Designing a minibinder for a Legionella HIT domain-containing protein

How can a small protein cover a surface where oily side chains lie among charged ones? This mostly helical site on a HIT domain-containing protein from Legionella mixes leucines, an isoleucine and a tyrosine with aspartates and lysines. Burying nonpolar surface is generally favorable, whereas taking water away from a charge has a cost.

Target sequence: MFCIDERIQSTCFSLGDWPLSRVLLKNEGCYPWFILVPRKENIQELYQLDKPDRHRLIEEISHLSLLVNTYFKPDKLNIGALGNVVPQLHVHVVARFKHDDLWPQGLWQKSLQTTPYDKKIDDLLPILRDLVLSKEPDIKLRQA

Starting binder, 63 residues: MREIVDFFIDRIPKAKTTFRAIAYVEIALNALEMEDEEEGYASEDSKKIRAGLEATLAYLRSQ

The two are predicted to dock like this:
Amino acid sequence: MFCIDERIQSTCFSLGDWPLSRVLLKNEGCYPWFILVPRKENIQELYQLDKPDRHRLIEEISHLSLLVNTYFKPDKLNIGALGNVVPQLHVHVVARFKHDDLWPQGLWQKSLQTTPYDKKIDDLLPILRDLVLSKEPDIKLRQA
Amino acid sequence: MREIVDFFIDRIPKAKTTFRAIAYVEIALNALEMEDEEEGYASEDSKKIRAGLEATLAYLRSQ
Repeated sequence: MFCIDERIQSTCFSLGDWPLSRVLLKNEGCYPWFILVPRKENIQELYQLDKPDRHRLIEEISHLSLLVNTYFKPDKLNIGALGNVVPQLHVHVVARFKHDDLWPQGLWQKSLQTTPYDKKIDDLLPILRDLVLSKEPDIKLRQA
Repeated sequence: MREIVDFFIDRIPKAKTTFRAIAYVEIALNALEMEDEEEGYASEDSKKIRAGLEATLAYLRSQ
């Protein structure tokens, strides 16, 4: 059965399920950092998805990118899939600002310091869950 | 983009905090702007919606 790697599950908040992907927010308060996990077993690389699923994934990345832009108005999005630590395929969509600490460098580096969200997460999560729901109205929230 | 605008307009009066209401208005305004940019112009309907959302935002920020 499909299962999200524990290292993703323990470091992220679930925002909802789209037709293919689980949408998550990484617990990193310095960067609006979203993750899509295609809900398919034994997928580590994009080429392992069949063609319809690859097309669906790119559409979901595009939908998430649009939604992130509407709320956060970033200077750029950084989109990537690495997997050197967690091999399960997961795609990062990260809002970047010219004033963020690492601009213009990528966030995928050894020296990135983790800063968990504070209590403002209690307001942010409902907003983000609504944002995810607004584009895919039949998405069901699996966990409270 | 209009579906996103409509979704968040519906959410504004249901927001449990001023912070969330402001976020919903901002998202709706930004989505409307993105629609206008994609179309290359702002329709009269879009202009009316924007004016209402801007008035709502000003009210909420005065709280």

The structures and outcomes here all come from computational prediction, and none has been measured. The binder meets the target mainly through its first two helices. Each design is a mutation of the baseline, the best design so far, and is compared with it.

1. F19, in binder helix 2, rests against target D123 and I127. What does F19E do? Predicted binding is much weaker, and the binder can no longer be placed reliably. Glutamate probably gives up the ring's cover of I127 while bringing a negative charge close to D123.

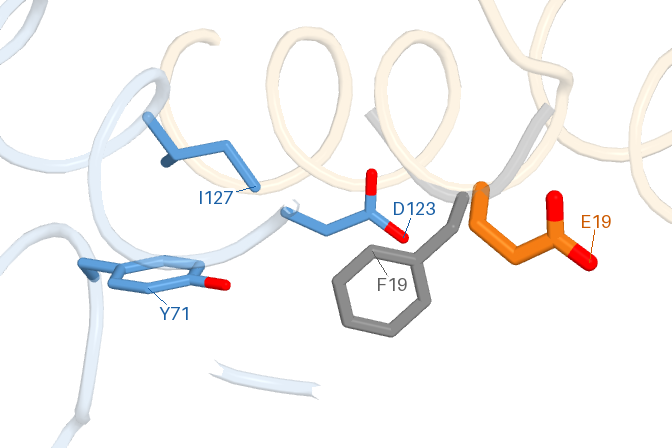
F19E is laid onto the earlier pose, with the old side chain gray, the new one orange, and target Y71, D123 and I127 blue. The close-ups each come from a single predicted structure, whose polar contacts are dashed; a bond that most other predictions lack is treated as absent in the text.

2. The methyl group of binder A23, also in helix 2, touches target Y71 and I127. How does A23G fare? Predicted affinity falls sharply. No dependable pose emerges, plausibly because glycine both removes that packing and makes the helix less stable.

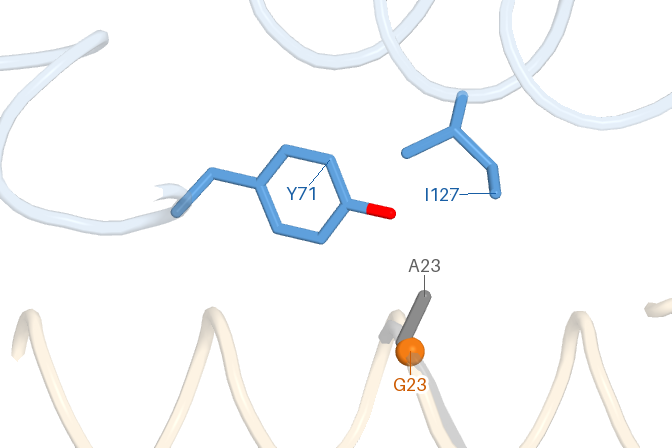
A23G is laid onto the earlier pose beside target Y71 and I127.

3. Binder E39, farther along helix 2, has no lasting contact with the target. What follows from E39N? The mutation is predicted to be neutral and is not kept. Asparagine finds no steady partner either, which may be why removing the charge matters little in this design.

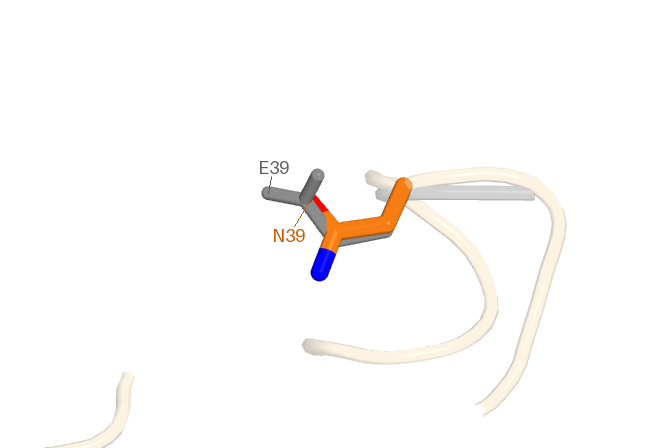
E39N is shown with no target residue near enough to draw.

4. R11, in binder helix 1, forms a salt bridge with target D130. What happens with R11K? Predicted affinity rises, and this design becomes the baseline. Lysine keeps the bridge, while binder E3 gains packing against target K135, binder T17 a hydrogen bond to target D123, and binder R20 packing against that same aspartate. The smaller charged group may let the helices settle more closely.

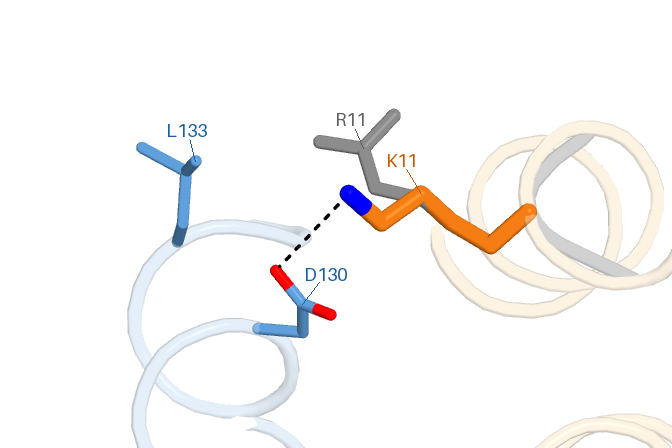
R11K is shown with target D130 and L133.

5. With K11 in place, binder F19 still lies against target D123 and I127. How does F19K compare? It is predicted to be very harmful. Lysine only grazes D123, binder T17 loses its hydrogen bond to that residue, and binder R20 loses both its packing there and a hydrogen bond to the target D122 backbone. Since either charge does badly at position 19, the ring's nonpolar bulk is probably what counts.

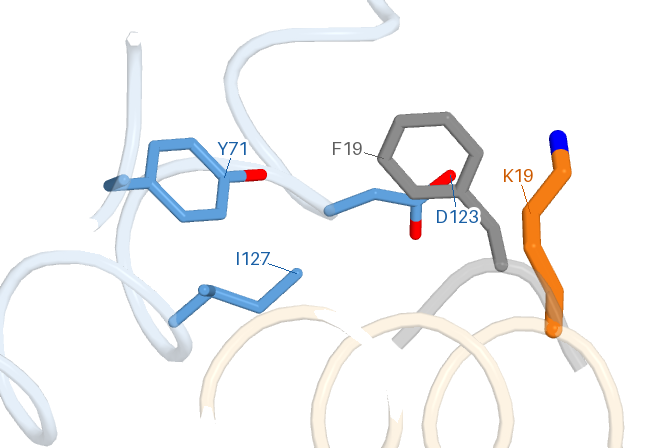
F19K appears beside target Y71, D123 and I127.

6. Binder I27, in helix 2, nestles against target Y71 and L131. What is the effect of I27E? Predicted binding is far weaker, with no trustworthy placement of the binder. A carboxylate would probably have to shed water among these largely nonpolar neighbors and get little in return.

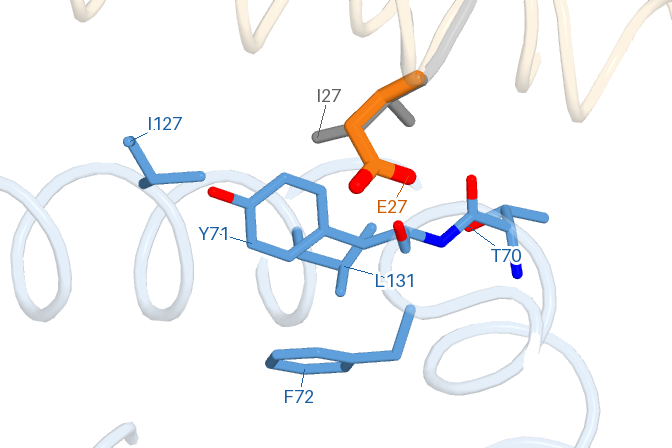
I27E is laid onto the earlier pose among target T70, Y71, F72, I127 and L131.

7. N30, in binder helix 2, hydrogen-bonds to the backbone of target T70 and lies against T70 and K73. Where does N30L lead? It is expected to hurt greatly, and the bound arrangement becomes uncertain. Leucine is similar in size but its side chain cannot form that hydrogen bond, which suggests that the amide helps locate the helix.

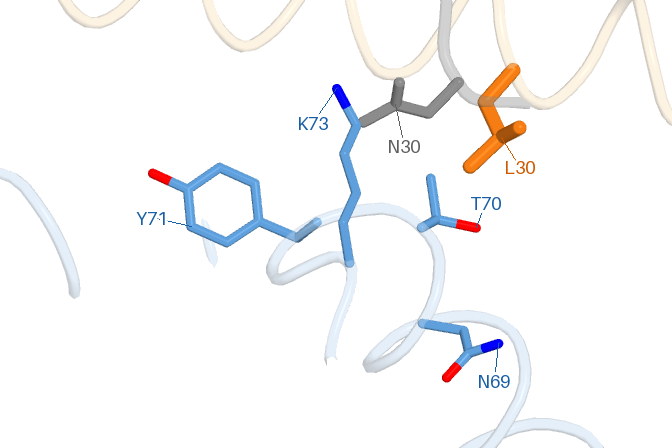
N30L is shown with target N69, T70, Y71 and K73.

8. Binder R20, in helix 2, forms a salt bridge with target D123, hydrogen-bonds to the D122 backbone, and runs along D123, P126 and I127. What does R20Q bring? Predicted affinity falls steeply. The binder shifts, leaving glutamine just brushing target D130; binder E3 and I4 lose their packing against target K135, and binder T17 its bond to target D123. Glutamine seems unable to replace arginine as an anchor.

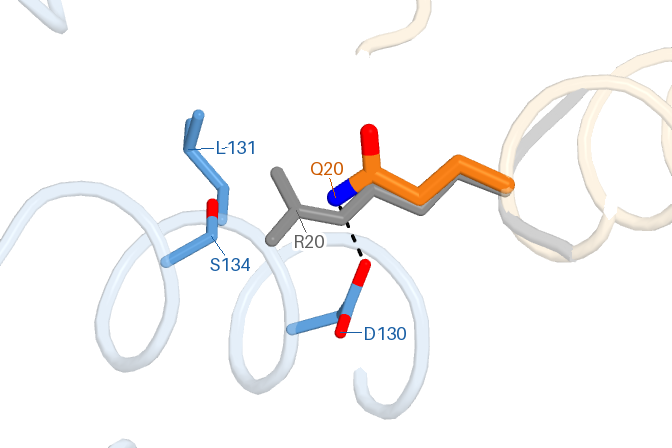
R20Q is shown near target D130, L131 and S134, with the old binder laid onto the new pose.

9. Binder E39 still has no steady target partner. What does E39N do now that the baseline carries K11? Predicted binding is weaker. Asparagine makes no lasting contact, and the hydrogen bond from binder T17 to target D123 disappears. The contacts do not explain how this distant change arises.

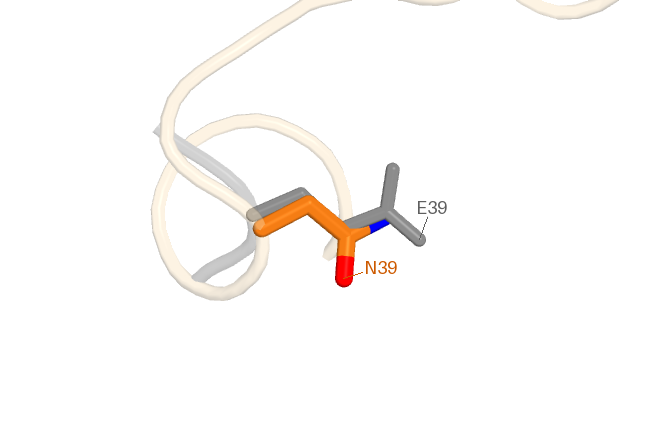
E39N appears with no target residue within drawing range.

10. Binder R20 offers target D122 and D123 polar contacts while packing along D123, P126 and I127. How does R20M perform? It is predicted to be strongly deleterious, and no reliable pose results. Methionine is long and nonpolar, but its flexible chain may pack too loosely to make up for the salt bridge and hydrogen bond.

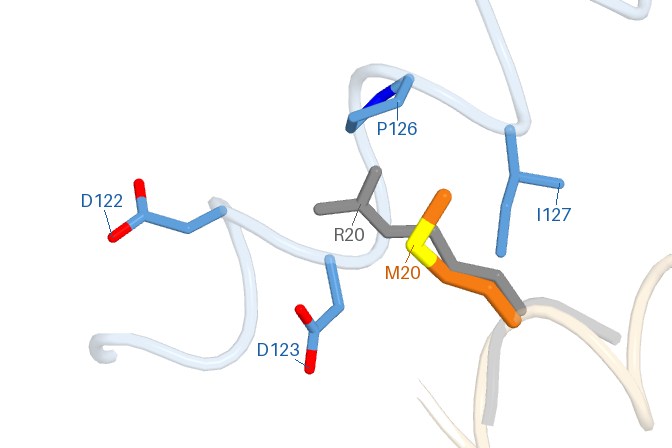
R20M is shown with target D122, D123, P126 and I127.

11. E44, in binder helix 3, makes no persistent contact with the target. What comes of E44D? It is predicted to be harmless, with no clear gain, so the baseline stays. Aspartate likewise stays out of the interface, and shortening the side chain presumably changes little that the target encounters.

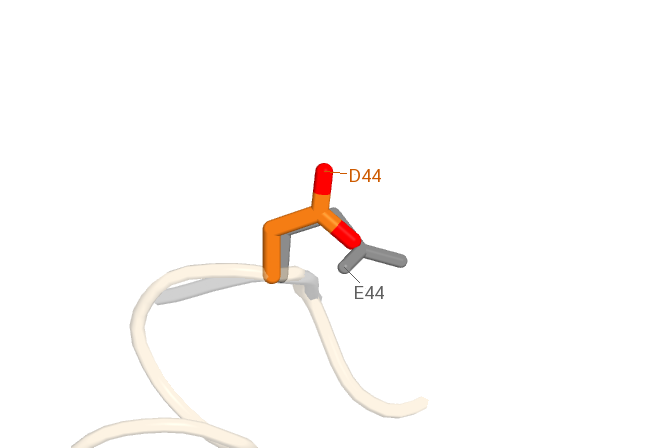
E44D is shown without target residues, none being close enough.

12. Binder I27 sits against target Y71 and L131. What is expected of I27A? Predicted binding is much weaker, and the binder's position is left in doubt. Alanine adds no charge and suits a helix, so this result, together with I27E, points to a need for nonpolar bulk.

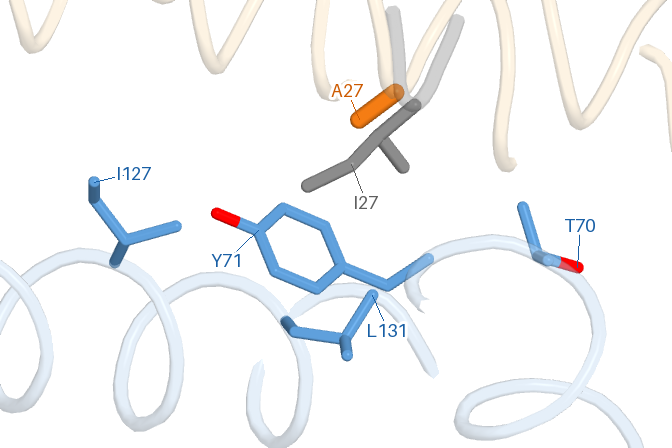
I27A appears among target T70, Y71, I127 and L131.

13. Binder R20 pairs with target D123, bonds to the D122 backbone and covers P126 and I127. What about R20I? The mutation is predicted to be beneficial and joins K11 in the baseline. Isoleucine gives up the polar bonds but still fits against D123, P126 and I127. Binder Y24 gains packing against target D130, while binder I4 leaves target L67 and binder T17 loses its bond to D123. A compact, branched side chain may fit well enough to need no charge, unlike flexible glutamine or methionine.

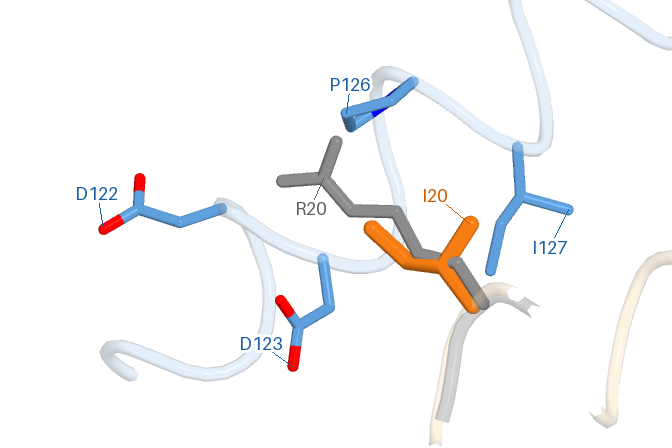
R20I is drawn beside target D122, D123, P126 and I127.

14. M34, in binder helix 2, leans on target L66 and T70. What does M34E change? Predicted affinity falls a long way. Glutamate hydrogen-bonds to T70 but loses methionine's packing, and the new bond probably cannot repay the cost of uncovering the leucine.

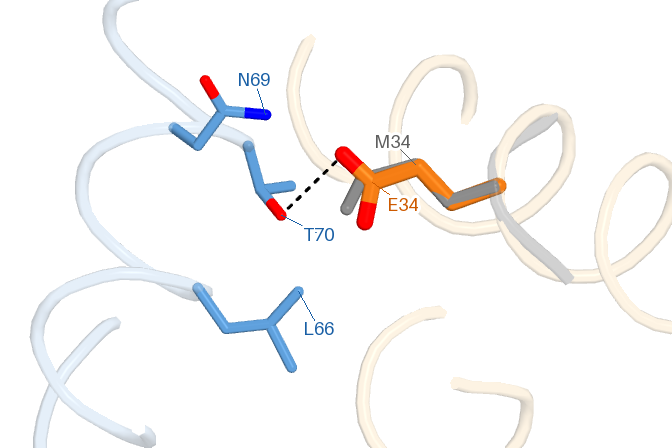
M34E is shown with target L66, N69 and T70.

15. Binder I4, in helix 1, now touches target S134 and K135. How does I4M turn out? Predicted binding is about the same, and I4 is retained. Methionine reaches target L67 and T70 instead, apparently trading one patch for another of similar value.

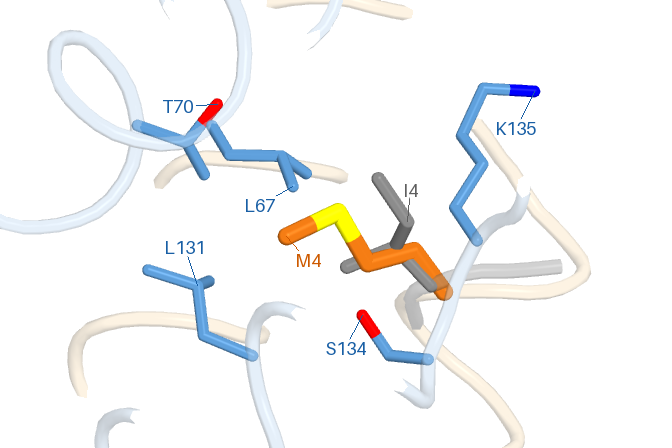
I4M appears with target L67, T70, L131, S134 and K135.

16. The ring of binder F7, in helix 1, spans target D130, L133 and S134. What results from F7H? It is expected to hurt considerably. Histidine hydrogen-bonds to the D130 backbone and touches S134 but misses L133; binder I4 regains target L67, while binder I27 loses target L131. The smaller, more polar ring probably covers this stretch less well.

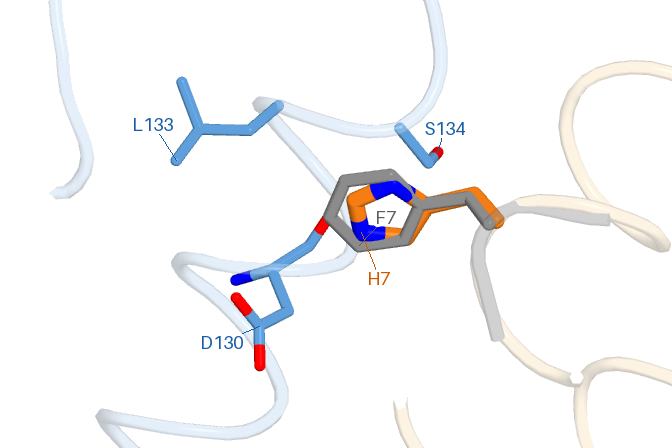
F7H is shown beside target D130, L133 and S134.

17. Given the same contacts of binder F7 with target D130, L133 and S134, what does F7V do? Predicted binding is far weaker. Valine reaches only S134. Taken with F7H, this suggests that the position needs both reach and nonpolar character.

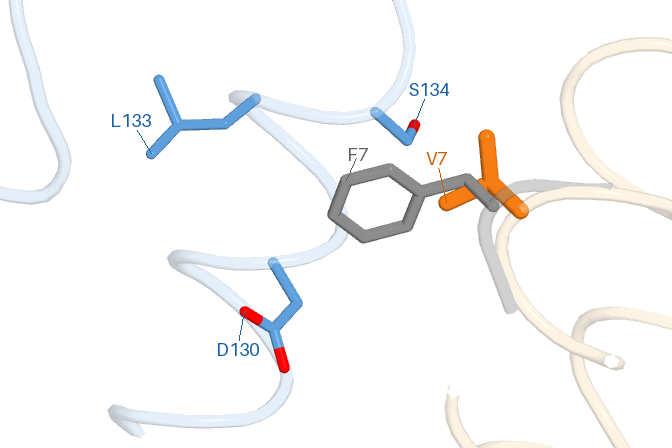
F7V is drawn with target D130, L133 and S134.

The best design overall is R11K+R20I. Its predicted binding is much stronger than that of the starting binder, and its interface is modelled with confidence.

Final sequence: MREIVDFFIDKIPKAKTTFIAIAYVEIALNALEMEDEEEGYASEDSKKIRAGLEATLAYLRSQ

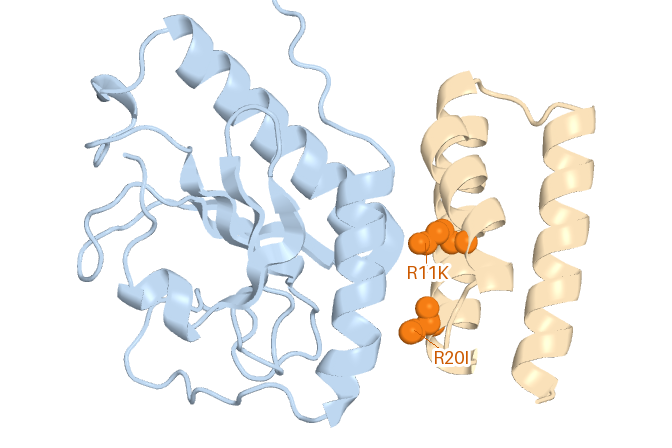
The whole final complex shows the target in pale blue and the binder in pale orange, with the R11K+R20I side chains as orange spheres.

The predictions favor a binder with a closely fitted nonpolar face on helix 2. Binder F19 and I20 cover target I127 and its neighbors, the methyl of A23 meets target Y71 and I127, I27 supplies bulk against target Y71 and L131, and M34 covers target L66 and T70. On helix 1, position 7 favors a large nonpolar ring that reaches target L133. Shape appears to matter as well as oiliness: at position 20, isoleucine is preferred to arginine, and both are far ahead of methionine or glutamine.

Around this core, the predictions favor lysine over arginine at binder position 11, opposite target D130, and an amide at position 30 that can bond to the target T70 backbone. Binder F8 and Y24 also lie against target D130, and binder E33 pairs with target K73, though their importance is untested. Binder position 4 accepts isoleucine or methionine, and the mutations tried away from the interface bring no predicted gain. The changes to avoid are charges at binder positions 19, 27 and 34, smaller side chains at 7, 23 and 27, and loss of the hydrogen-bonding group at 30.